A helical minibinder against a bacterial phosphotriesterase-related protein

The starting design is a 70-residue minibinder that lays its second and third helices against a bacterial phosphotriesterase-related protein. All structures and binding outcomes described here are computed predictions, not measurements.

Target sequence: MAVGKVRTVLGDIDPEQMGYTLSHEHILTHPQGGGEKDNADHILDSFPKALEMLNIFKASGGGTIVEATPETWGRDVPGLYLASKTTGVHVIACTGYMNQDSGMTEREDHLTIDDIAEVEHKDITEGMDGTFVKAGWVKCGTSYCHITPNEEKAIRAGARVAKETGVVLHSHTTTGTMGLEILDILKEENFDPSRMILAHIDRFPDLWYHRRLLETGCNLIYDGPGKAKYYPDQLRVDLLKQLVADGFEDQIMLSNDMGRRSHHTVYGGGPGFTFIKEKFIPRLIDEGLSQEVVDKFMYKNPQRVYAMIK

Starting design: STEEEDMERIEKMIEKIKKKIDEGDFIKAQEILSALKLFIKNSKPLSRKTRKKYFKRYMKVTKYFFKKLR

Computed backbone of the complex, before any changes:
């Protein structure tokens, strides 16, 4: 095991080599059932546009994309490898699952926790999809206001694999719900919550809830900035100011979760991968957060959590 | 479509991927690789046994892609 290294699609790097990091993003996706009306905007299937996304990100000073597309959402291992190699942007791929509605079927009904863990462990330690290209973290996920049996199996499998391999566990949350219930499952698995990341948590913009999560020692990603669907950004600014005042800046990361064509400028939408750096960070600084705190969100915290601890 | 028709399409896709790899056109090769994976996964006419066979062949072609890319 490469203790203290970050596992990218091109190989293991030192955490400092990550540079400016977006902690939850998509560049190549093809959700199960592709072509259905509700899934069409989630199909990011143009390799030239993926290159353009990464080149725009790099030109703005970007170093690393944590790619959050699991196999059930169409993870494209050759595409991610070639995109990273061509652009020089580091890409960290995942193994694991999203939530029930995002690709879990009757197939998963018949899998045990051990069956799921075997695939995830192999993806991290040997390679994904018959290749030598290794995943750098385990994804799991939950549904709106509940955790399905398949989601619980995936959470438990991911916790065991993350402990065995030293990679971080990182969960989708549906509208930010179920974070405390995920942490209860992890407690049963004797999993260190400082090795857990809860994504999308700012889709449920409740200060008491975020404090309760952070008090366990877990990490949060705010990935709603610039997305009108998920509350005005002022709510995120206000929450971040208070959470930093509470002393939680070492547990918070920012991203965009640009998982739709309509989110990416290269597909004719926006605001794309530069929004955090060009718009949201200046707003945080204008509102009184220090550059040192922002550097924790974008550099130090990702470099810590994506470094393998075993 | 029929199982035989889907199998024939898969064989043509595999042949085309190998040709693009051998020509050094890795961008086109990976695009067809991505389409091949999805086609095998989503083909309704394929039996379970045949689908498993073609996933194994997909993995073998993907290993060839990386061997030649490196």
């Amino acid at each position: 095991m490469a203790v203290g290294k970050v596992r990218t699609v091109l190989g293991d790097i030192d955490p400092e080599q990550m540079g400016y990091t977006l902690s939850h993003e998509h560049i190549l996706t093809h959700p199960q059932g592709g072509g259905e009306k509700d899934n069409a905007d989630h199909i990011l299937d143009s390799f030239p546009k993926a290159l353009e996304m990464l080149n725009i990100f790099k030109a703005s000073g970007g170093g690393t994309i944590v790619e959050a597309t699991p196999e059930t959402w169409g993870r494209d291992v050759p595409g991610l490898y070639l995109a990273s190699k061509t652009t020089g942007v580091h890409v960290i791929a995942c193994t694991g699952y999203m939530n029930q509605d995002s690709g879990m079927t009757e197939r998963e009904d018949h899998l045990t926790i051990d069956d799921i863990a075997e695939v995830e462990h192999k993806d991290i330690t040997e390679g994904m999809d018959g290749t030598f290209v290794k995943a750098g973290w385990v994804k799991c996920g939950t549904s709106y206001c509940h955790i399905t049996p398949n989601e619980e199996k995936a959470i438990r499998a991911g916790a065991r694999v993350a402990k065995e391999t030293g990679v971080v566990l990182h969960s989708h949350t549906t509208t930010g719900t179920m974070g405390l219930e995920i942490l209860d499952i992890l407690k049963e698995e004797n999993f260190d919550p400082s090795r857990m990341i809860l994504a999308h948590i700012d889709r449920f913009p409740d200060l008491w809830y975020h404090r309760r999560l952070l008090e366990t020692g877990c990490n949060l990603i705010y990935d709603g900035p610039g997305k009108a669907k998920y509350y005005p950004d002022q709510l995120r600014v206000d929450l971040l100011k208070q959470l930093v005042a509470d002393g939680f800046e070492d547990q918070i990361m920012l991203s965009n979760d640009m998982g739709r064509r309509s989110h990416h400028t290269v597909y004719g939408g926006g605001p794309g991968f530069t929004f955090i750096k060009e718009k949201f960070i200046p707003r945080l600084i204008d509102e009184g957060l220090s550059q040192e705190v922002v550097d924790k969100f974008m550099y130090k915290n990702p470099q810590r959590v994506y470094a393998m601890i075993k | 479509s029929t199982e035989e028709e889907d199998m024939e399409r898969i064989e043509k896709m595999i042949e085309k991927i190998k040709k693009k790899i051998d020509e050094g056109d890795f961008i086109k090769a990976q695009e067809i690789l991505s389409a091949l994976k999805l086609f095998i996964k989503n083909s309704k006419p394929l039996s379970r046994k045949t689908r498993k066979k073609y996933f194994k062949r997909y993995m073998k072609v993907t290993k060839y892609f990386f061997k030649k890319l490196r």

On the binder's second helix, Gln30 lies against target Phe47, Pro78, Gly79 and Leu82, while Ser34, Lys37 and Lys41 meet acidic target loops. On its third, Phe66 nestles among target Pro78, Tyr81, Thr131, Phe132 and Val133. Each new design derives from the template, meaning the best design so far.

With L38I/M59T/T62M, predicted binding improves over the start. Binder Thr62 only grazes target Pro78 and Thr131, whereas the longer Met62 settles against them and Asp129. Binder Thr59 withdraws from the target, Ile38 keeps target His30, and salt bridges to target Glu71 and Asp129 lapse. Better filling beside Pro78 may outweigh the losses, though no substitution is tested alone. This design becomes the template.

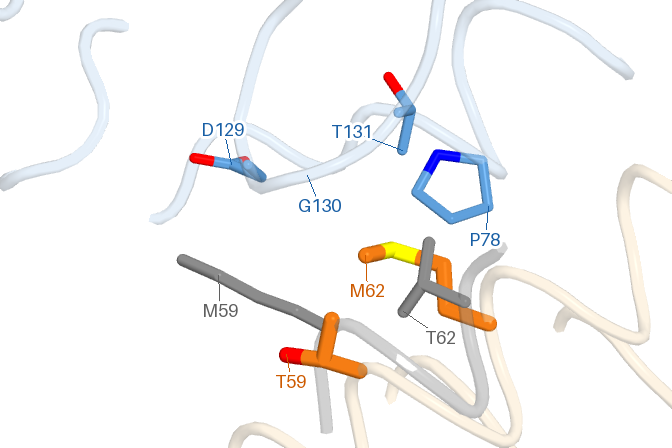
T62M and M59T beside target Pro78, Asp129, Gly130 and Thr131, with old side chains gray, new ones orange and target residues blue. The close-ups each come from a single predicted structure, whose polar contacts are dashed; only those that persist from model to model count as bonds in the text.

The Q30W/E31M/Y58W/M62T mutant is expected to bind far less avidly than the template. It finds no reliable placement, so its contacts are unknown. Plausibly, a bulky indole cannot replace binder Gln30, which donates a hydrogen bond to target Asp76, while threonine gives up the reach of Met62.

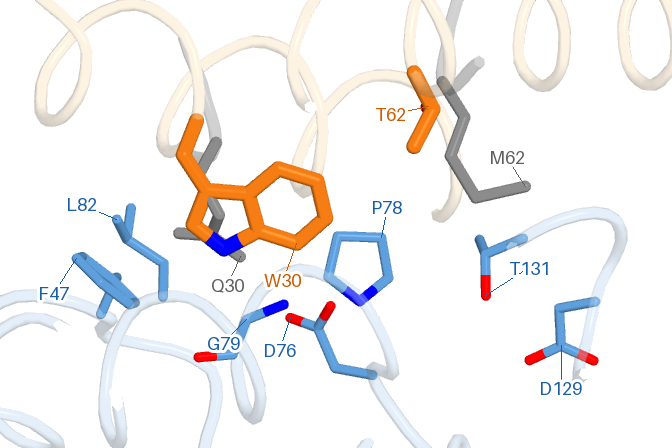
Q30W and M62T near target Phe47, Asp76, Pro78 and Thr131.

Under Q30L/F66W/R70Y, the modelled interface becomes much weaker, again without a dependable pose. In the template, binder Phe66 fits between the target helix bearing Tyr81 and the loop bearing Phe132. Tryptophan may be too large there, although the other substitutions could contribute.

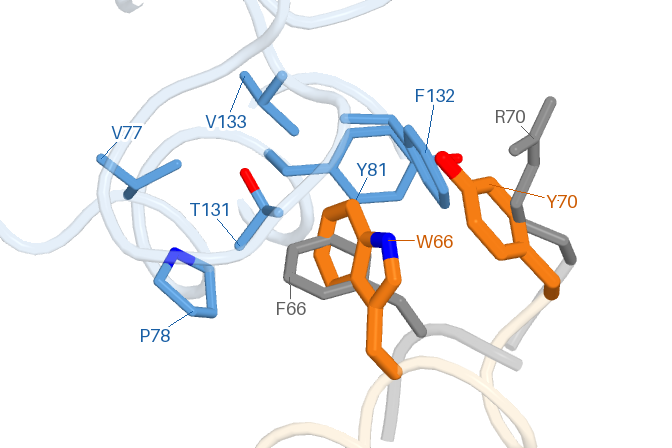
F66W and R70Y near target Pro78, Tyr81 and Phe132.

Consider F26Y/E31D/I38E/F65N, which greatly hurts predicted binding. Binder Tyr26 and Asn65 lose the contacts their phenylalanine predecessors make with target Leu82 and Pro78, respectively. Binder Asp31 gains a hydrogen bond to the backbone of target Phe47, and Glu38 sets a charge against target His30. New polar contacts apparently fail to repay the lost hydrophobic burial.

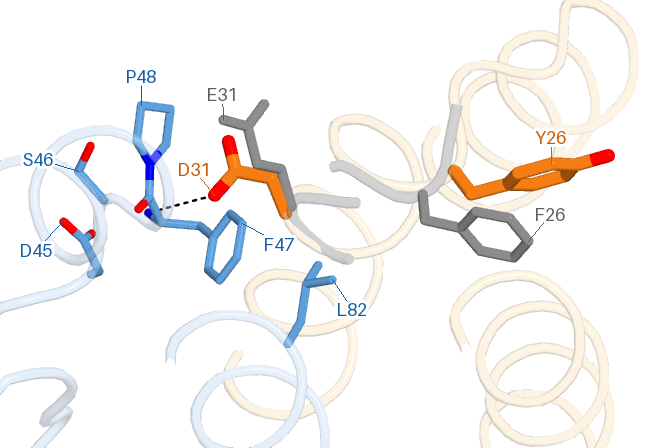
E31D and F26Y near target Phe47, Pro48 and Leu82.

R9E/E31M/K63Q/F65W is predicted to make the binder more potent than the template. Binder Met31 covers target Phe47 as well as Pro48, and Trp65 extends from target Pro78 to Leu82. Binder Gln63 forms a hydrogen bond with the backbone of target Gly130, Lys41 regains its salt bridge to target Glu71, and Glu9 stays outside the interface. Broader nonpolar coverage is a likely reason for the joint gain. This design becomes the template.

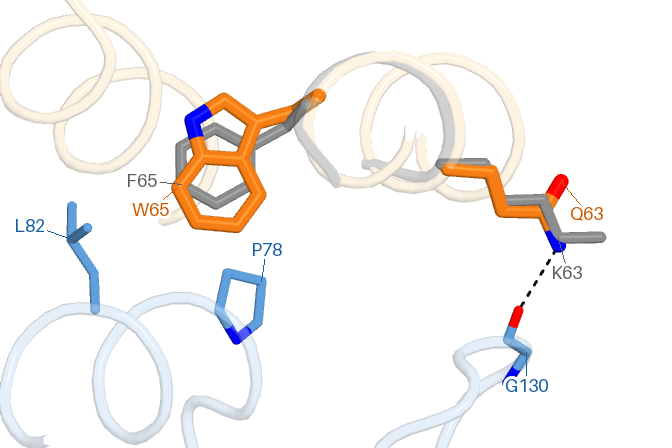
F65W and K63Q beside target Pro78, Leu82 and Gly130.

The Q30L/K37M/R70Q variant is computed to bind about as well as the template, which is retained. Binder Leu30 trades the hydrogen bond to target Asp76 for contact with Leu82. Binder Met37 cannot bond to the backbone of target Arg75 as lysine does, while Gln70 leaves target Phe132 for a hydrogen bond to Tyr81. The exchanges seem to cancel.

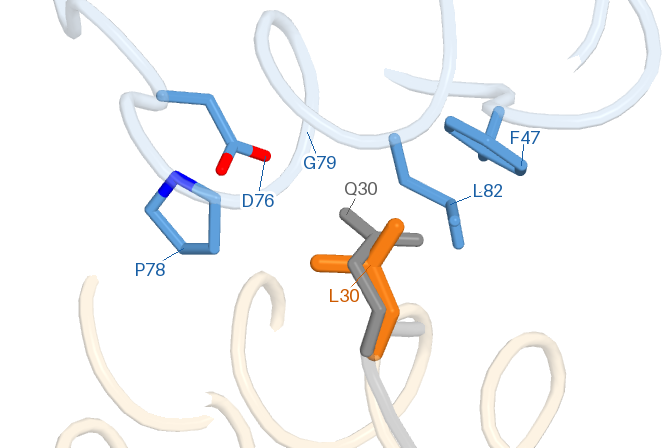
Q30L among target Phe47, Asp76, Pro78, Gly79 and Leu82.

With I38V/W65F/F66R/R70Y, predicted binding deteriorates sharply, and no trustworthy arrangement emerges. Arginine would bring a charge into the largely nonpolar site of binder Phe66, probably at a high cost in lost hydration. Shrinking binder Trp65 may also uncover target Leu82.

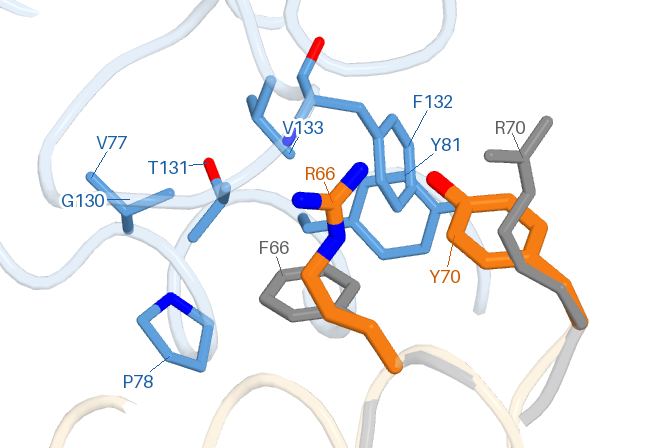
F66R and R70Y, laid onto the template's pose, near target Pro78, Tyr81 and Phe132.

The F26W/Q30R/R70F mutant is expected to bind much less avidly. Binder Arg30 forms a salt bridge with target Asp76 but leaves Pro78, and binder Lys37 and Lys41 lose their bonds to target Arg75 and Glu71. Binder Trp26 still only skims target Leu82, and Phe70 keeps target Phe132. The new ion pair may come at the expense of the surrounding fit.

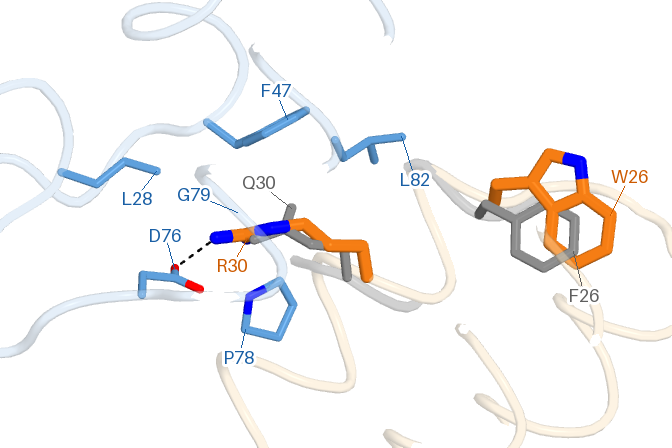
Q30R and F26W near target Phe47, Asp76, Pro78 and Leu82.

Under K37A/N42F/M62L/F66W, the computed interface becomes far weaker. Binder Trp66 stays in its site but loses target Pro78, and Leu62 no longer reaches target Asp129. Binder Ala37 and Phe42 forfeit hydrogen bonds to target Arg75 and Gln32, and Gln63 releases target Gly130. Both helices appear less well seated.

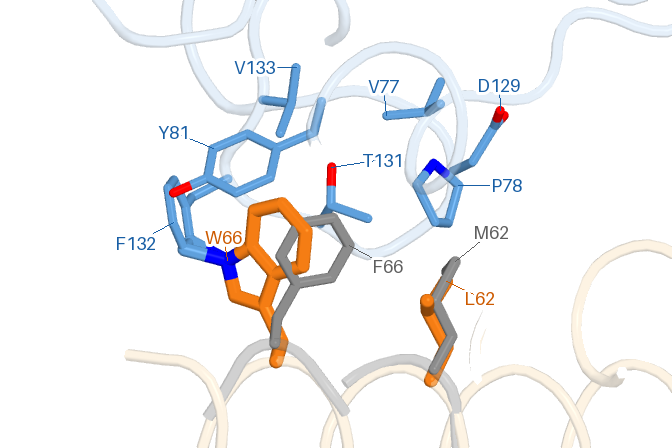
F66W and M62L near target Pro78, Tyr81, Asp129 and Phe132.

Take M31L/Q63R/R70I, which hurts predicted binding. Binder Leu31 holds target Phe47 but, unlike methionine, misses Pro48, and binder Ile27 loses target Leu82. Binder Arg63 preserves the bond to target Gly130, and Ile70 still meets target Phe132, so thinner packing along the second helix is a possible cause.

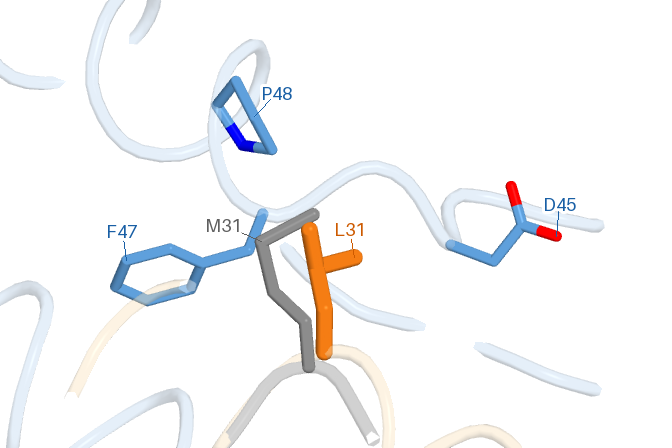
M31L beside target Asp45, Phe47 and Pro48.

K37F/Y58F/Q63I/L69Q is predicted to leave the binder far less potent, with its position unresolved. Binder Phe37 and Ile63 lack the side-chain donors that engage the target backbone at Arg75 and Gly130. Glutamine also puts a polar group where binder Leu69 covers target Tyr81 and Leu82. Any of these changes could matter.

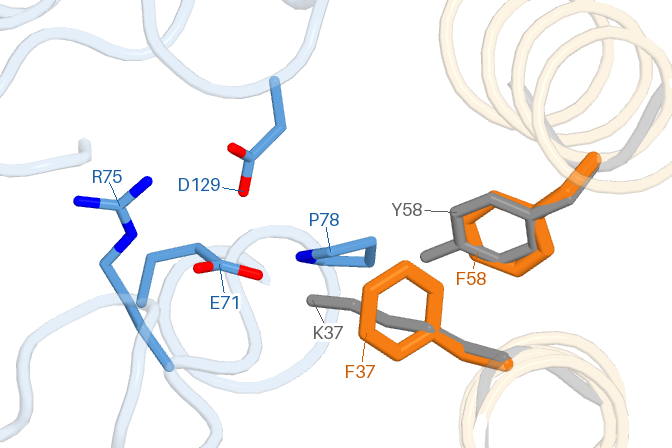
K37F and Y58F, laid onto the template's pose, near target Glu71, Arg75, Pro78 and Asp129.

The Q30V/N42H/F66Y variant is modelled as binding about equally well, and the template stands. Binder Tyr66 keeps all of phenylalanine's partners, suggesting room for a hydroxyl. Binder Val30 and His42 give up hydrogen bonds to target Asp76 and Gln32, perhaps offset by new contacts of Val30 with target Leu82 and binder Trp65 with target Tyr81.

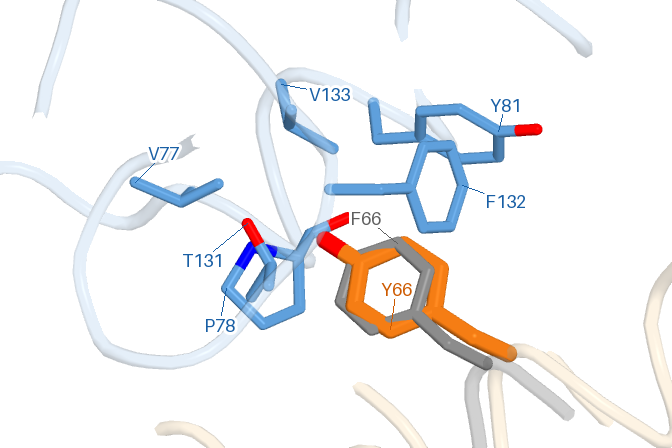
F66Y among target Pro78, Tyr81, Thr131, Phe132 and Val133.

With Q30I/I38V/T59I/F66Y, predicted binding deteriorates greatly. Here binder Tyr66 loses target Phe132, and binder Ile27 loses target Leu82. Yet binder Ile30 has the same partners as the preceding valine, Val38 retains target His30, and Ile59 remains peripheral. The contacts do not explain so large a drop.

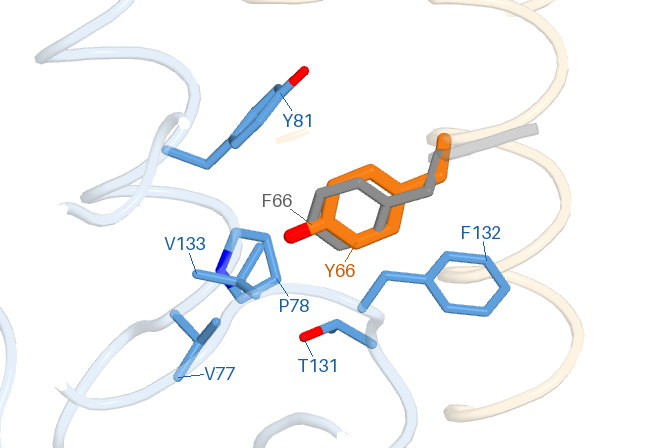
F66Y beside target Val77, Pro78, Tyr81 and Phe132.

The M31L/I38V/T59V/W65F mutant is expected to bind less avidly than the template. Binder positions 31, 38 and 59 keep their partners, including target Pro48 this time. Binder Phe65 touches target Pro78 but falls short of Leu82, which binder Ile27 also leaves. Reduced burial of that leucine may account for the decline.

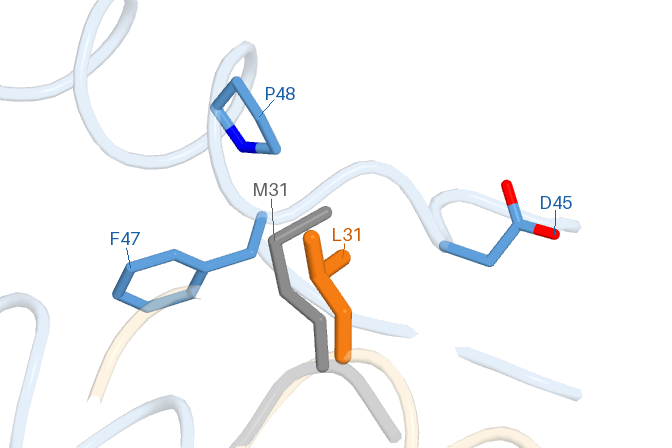
M31L near target Asp45, Phe47 and Pro48.

Under Q30Y/I38L/K41Y, the modelled interface becomes neither appreciably stronger nor weaker, and the template is kept. Binder Tyr30 spreads over target Phe47, Pro78 and Leu82 while preserving the hydrogen bond to Asp76, and binder Leu38 stays on target His30. The ring may compensate for lost polar links from binder positions 34, 37 and 41.

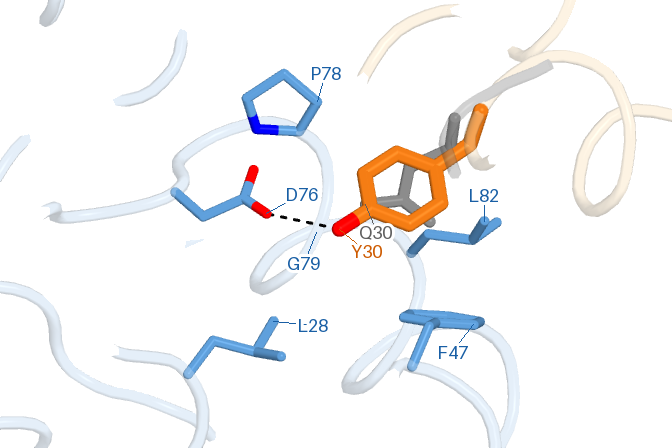
Q30Y among target Phe47, Asp76, Pro78, Gly79 and Leu82.

Consider F26Y/I38K/W65L/F66E, which severely hurts predicted binding and yields no credible pose. Charged side chains replace binder Phe66 and Ile38, and leucine offers less surface than Trp65. As with arginine, the cost of burying a charge at position 66 is a reasonable suspect.

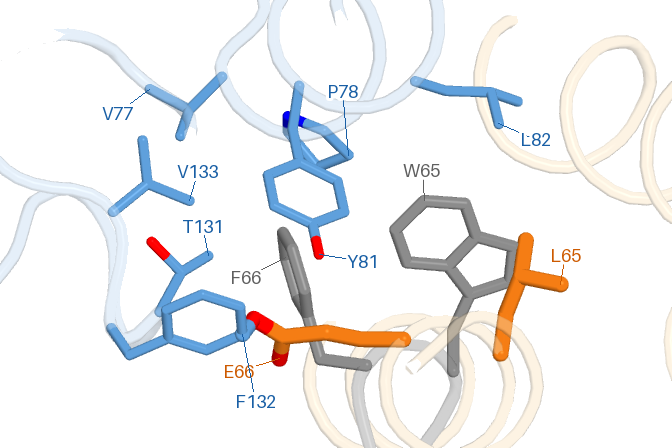
F66E and W65L, laid onto the template's pose, near target Pro78, Tyr81, Leu82 and Phe132.

The best design overall combines L38I/M59T/T62M with R9E/E31M/K63Q/F65W. It is predicted to bind far better than the start, through a confidently modelled interface.

Final design: STEEEDMEEIEKMIEKIKKKIDEGDFIKAQMILSALKIFIKNSKPLSRKTRKKYFKRYTKVMQYWFKKLR

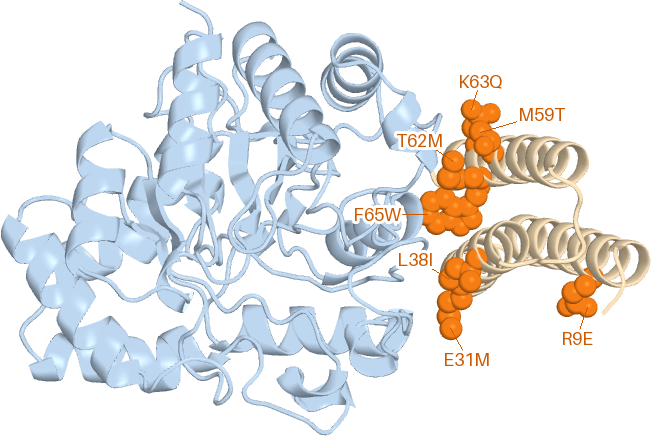
The whole final complex, with the target pale blue, the binder pale orange and side chains that differ from the start as orange spheres.

Because substitutions always come in groups, the preferences of single positions are inferences. The predictions favor broad hydrophobic coverage of target Pro78, Tyr81 and Leu82 by binder Met62, Trp65, Phe66 and Leu69, and of the target's Phe47 and Pro48 patch by binder Ile27 and Met31. Isoleucine or leucine at binder position 38 suits target His30. Around this core, binder Ser34, Lys37, Lys41, Asn42 and Gln63 supply polar links to target loops, several of which can apparently be traded for packing. Binder position 30 accepts glutamine and, in some combinations, leucine, valine or tyrosine.

The predictions disfavor designs with a charge at binder position 38 or 66, tryptophan at 30 or 66, arginine at 30, leucine at 31, valine at 38, or shorter side chains at 62 and 65. Tyrosine at 66 is tolerated in one setting only, leaving phenylalanine the safest choice for that site.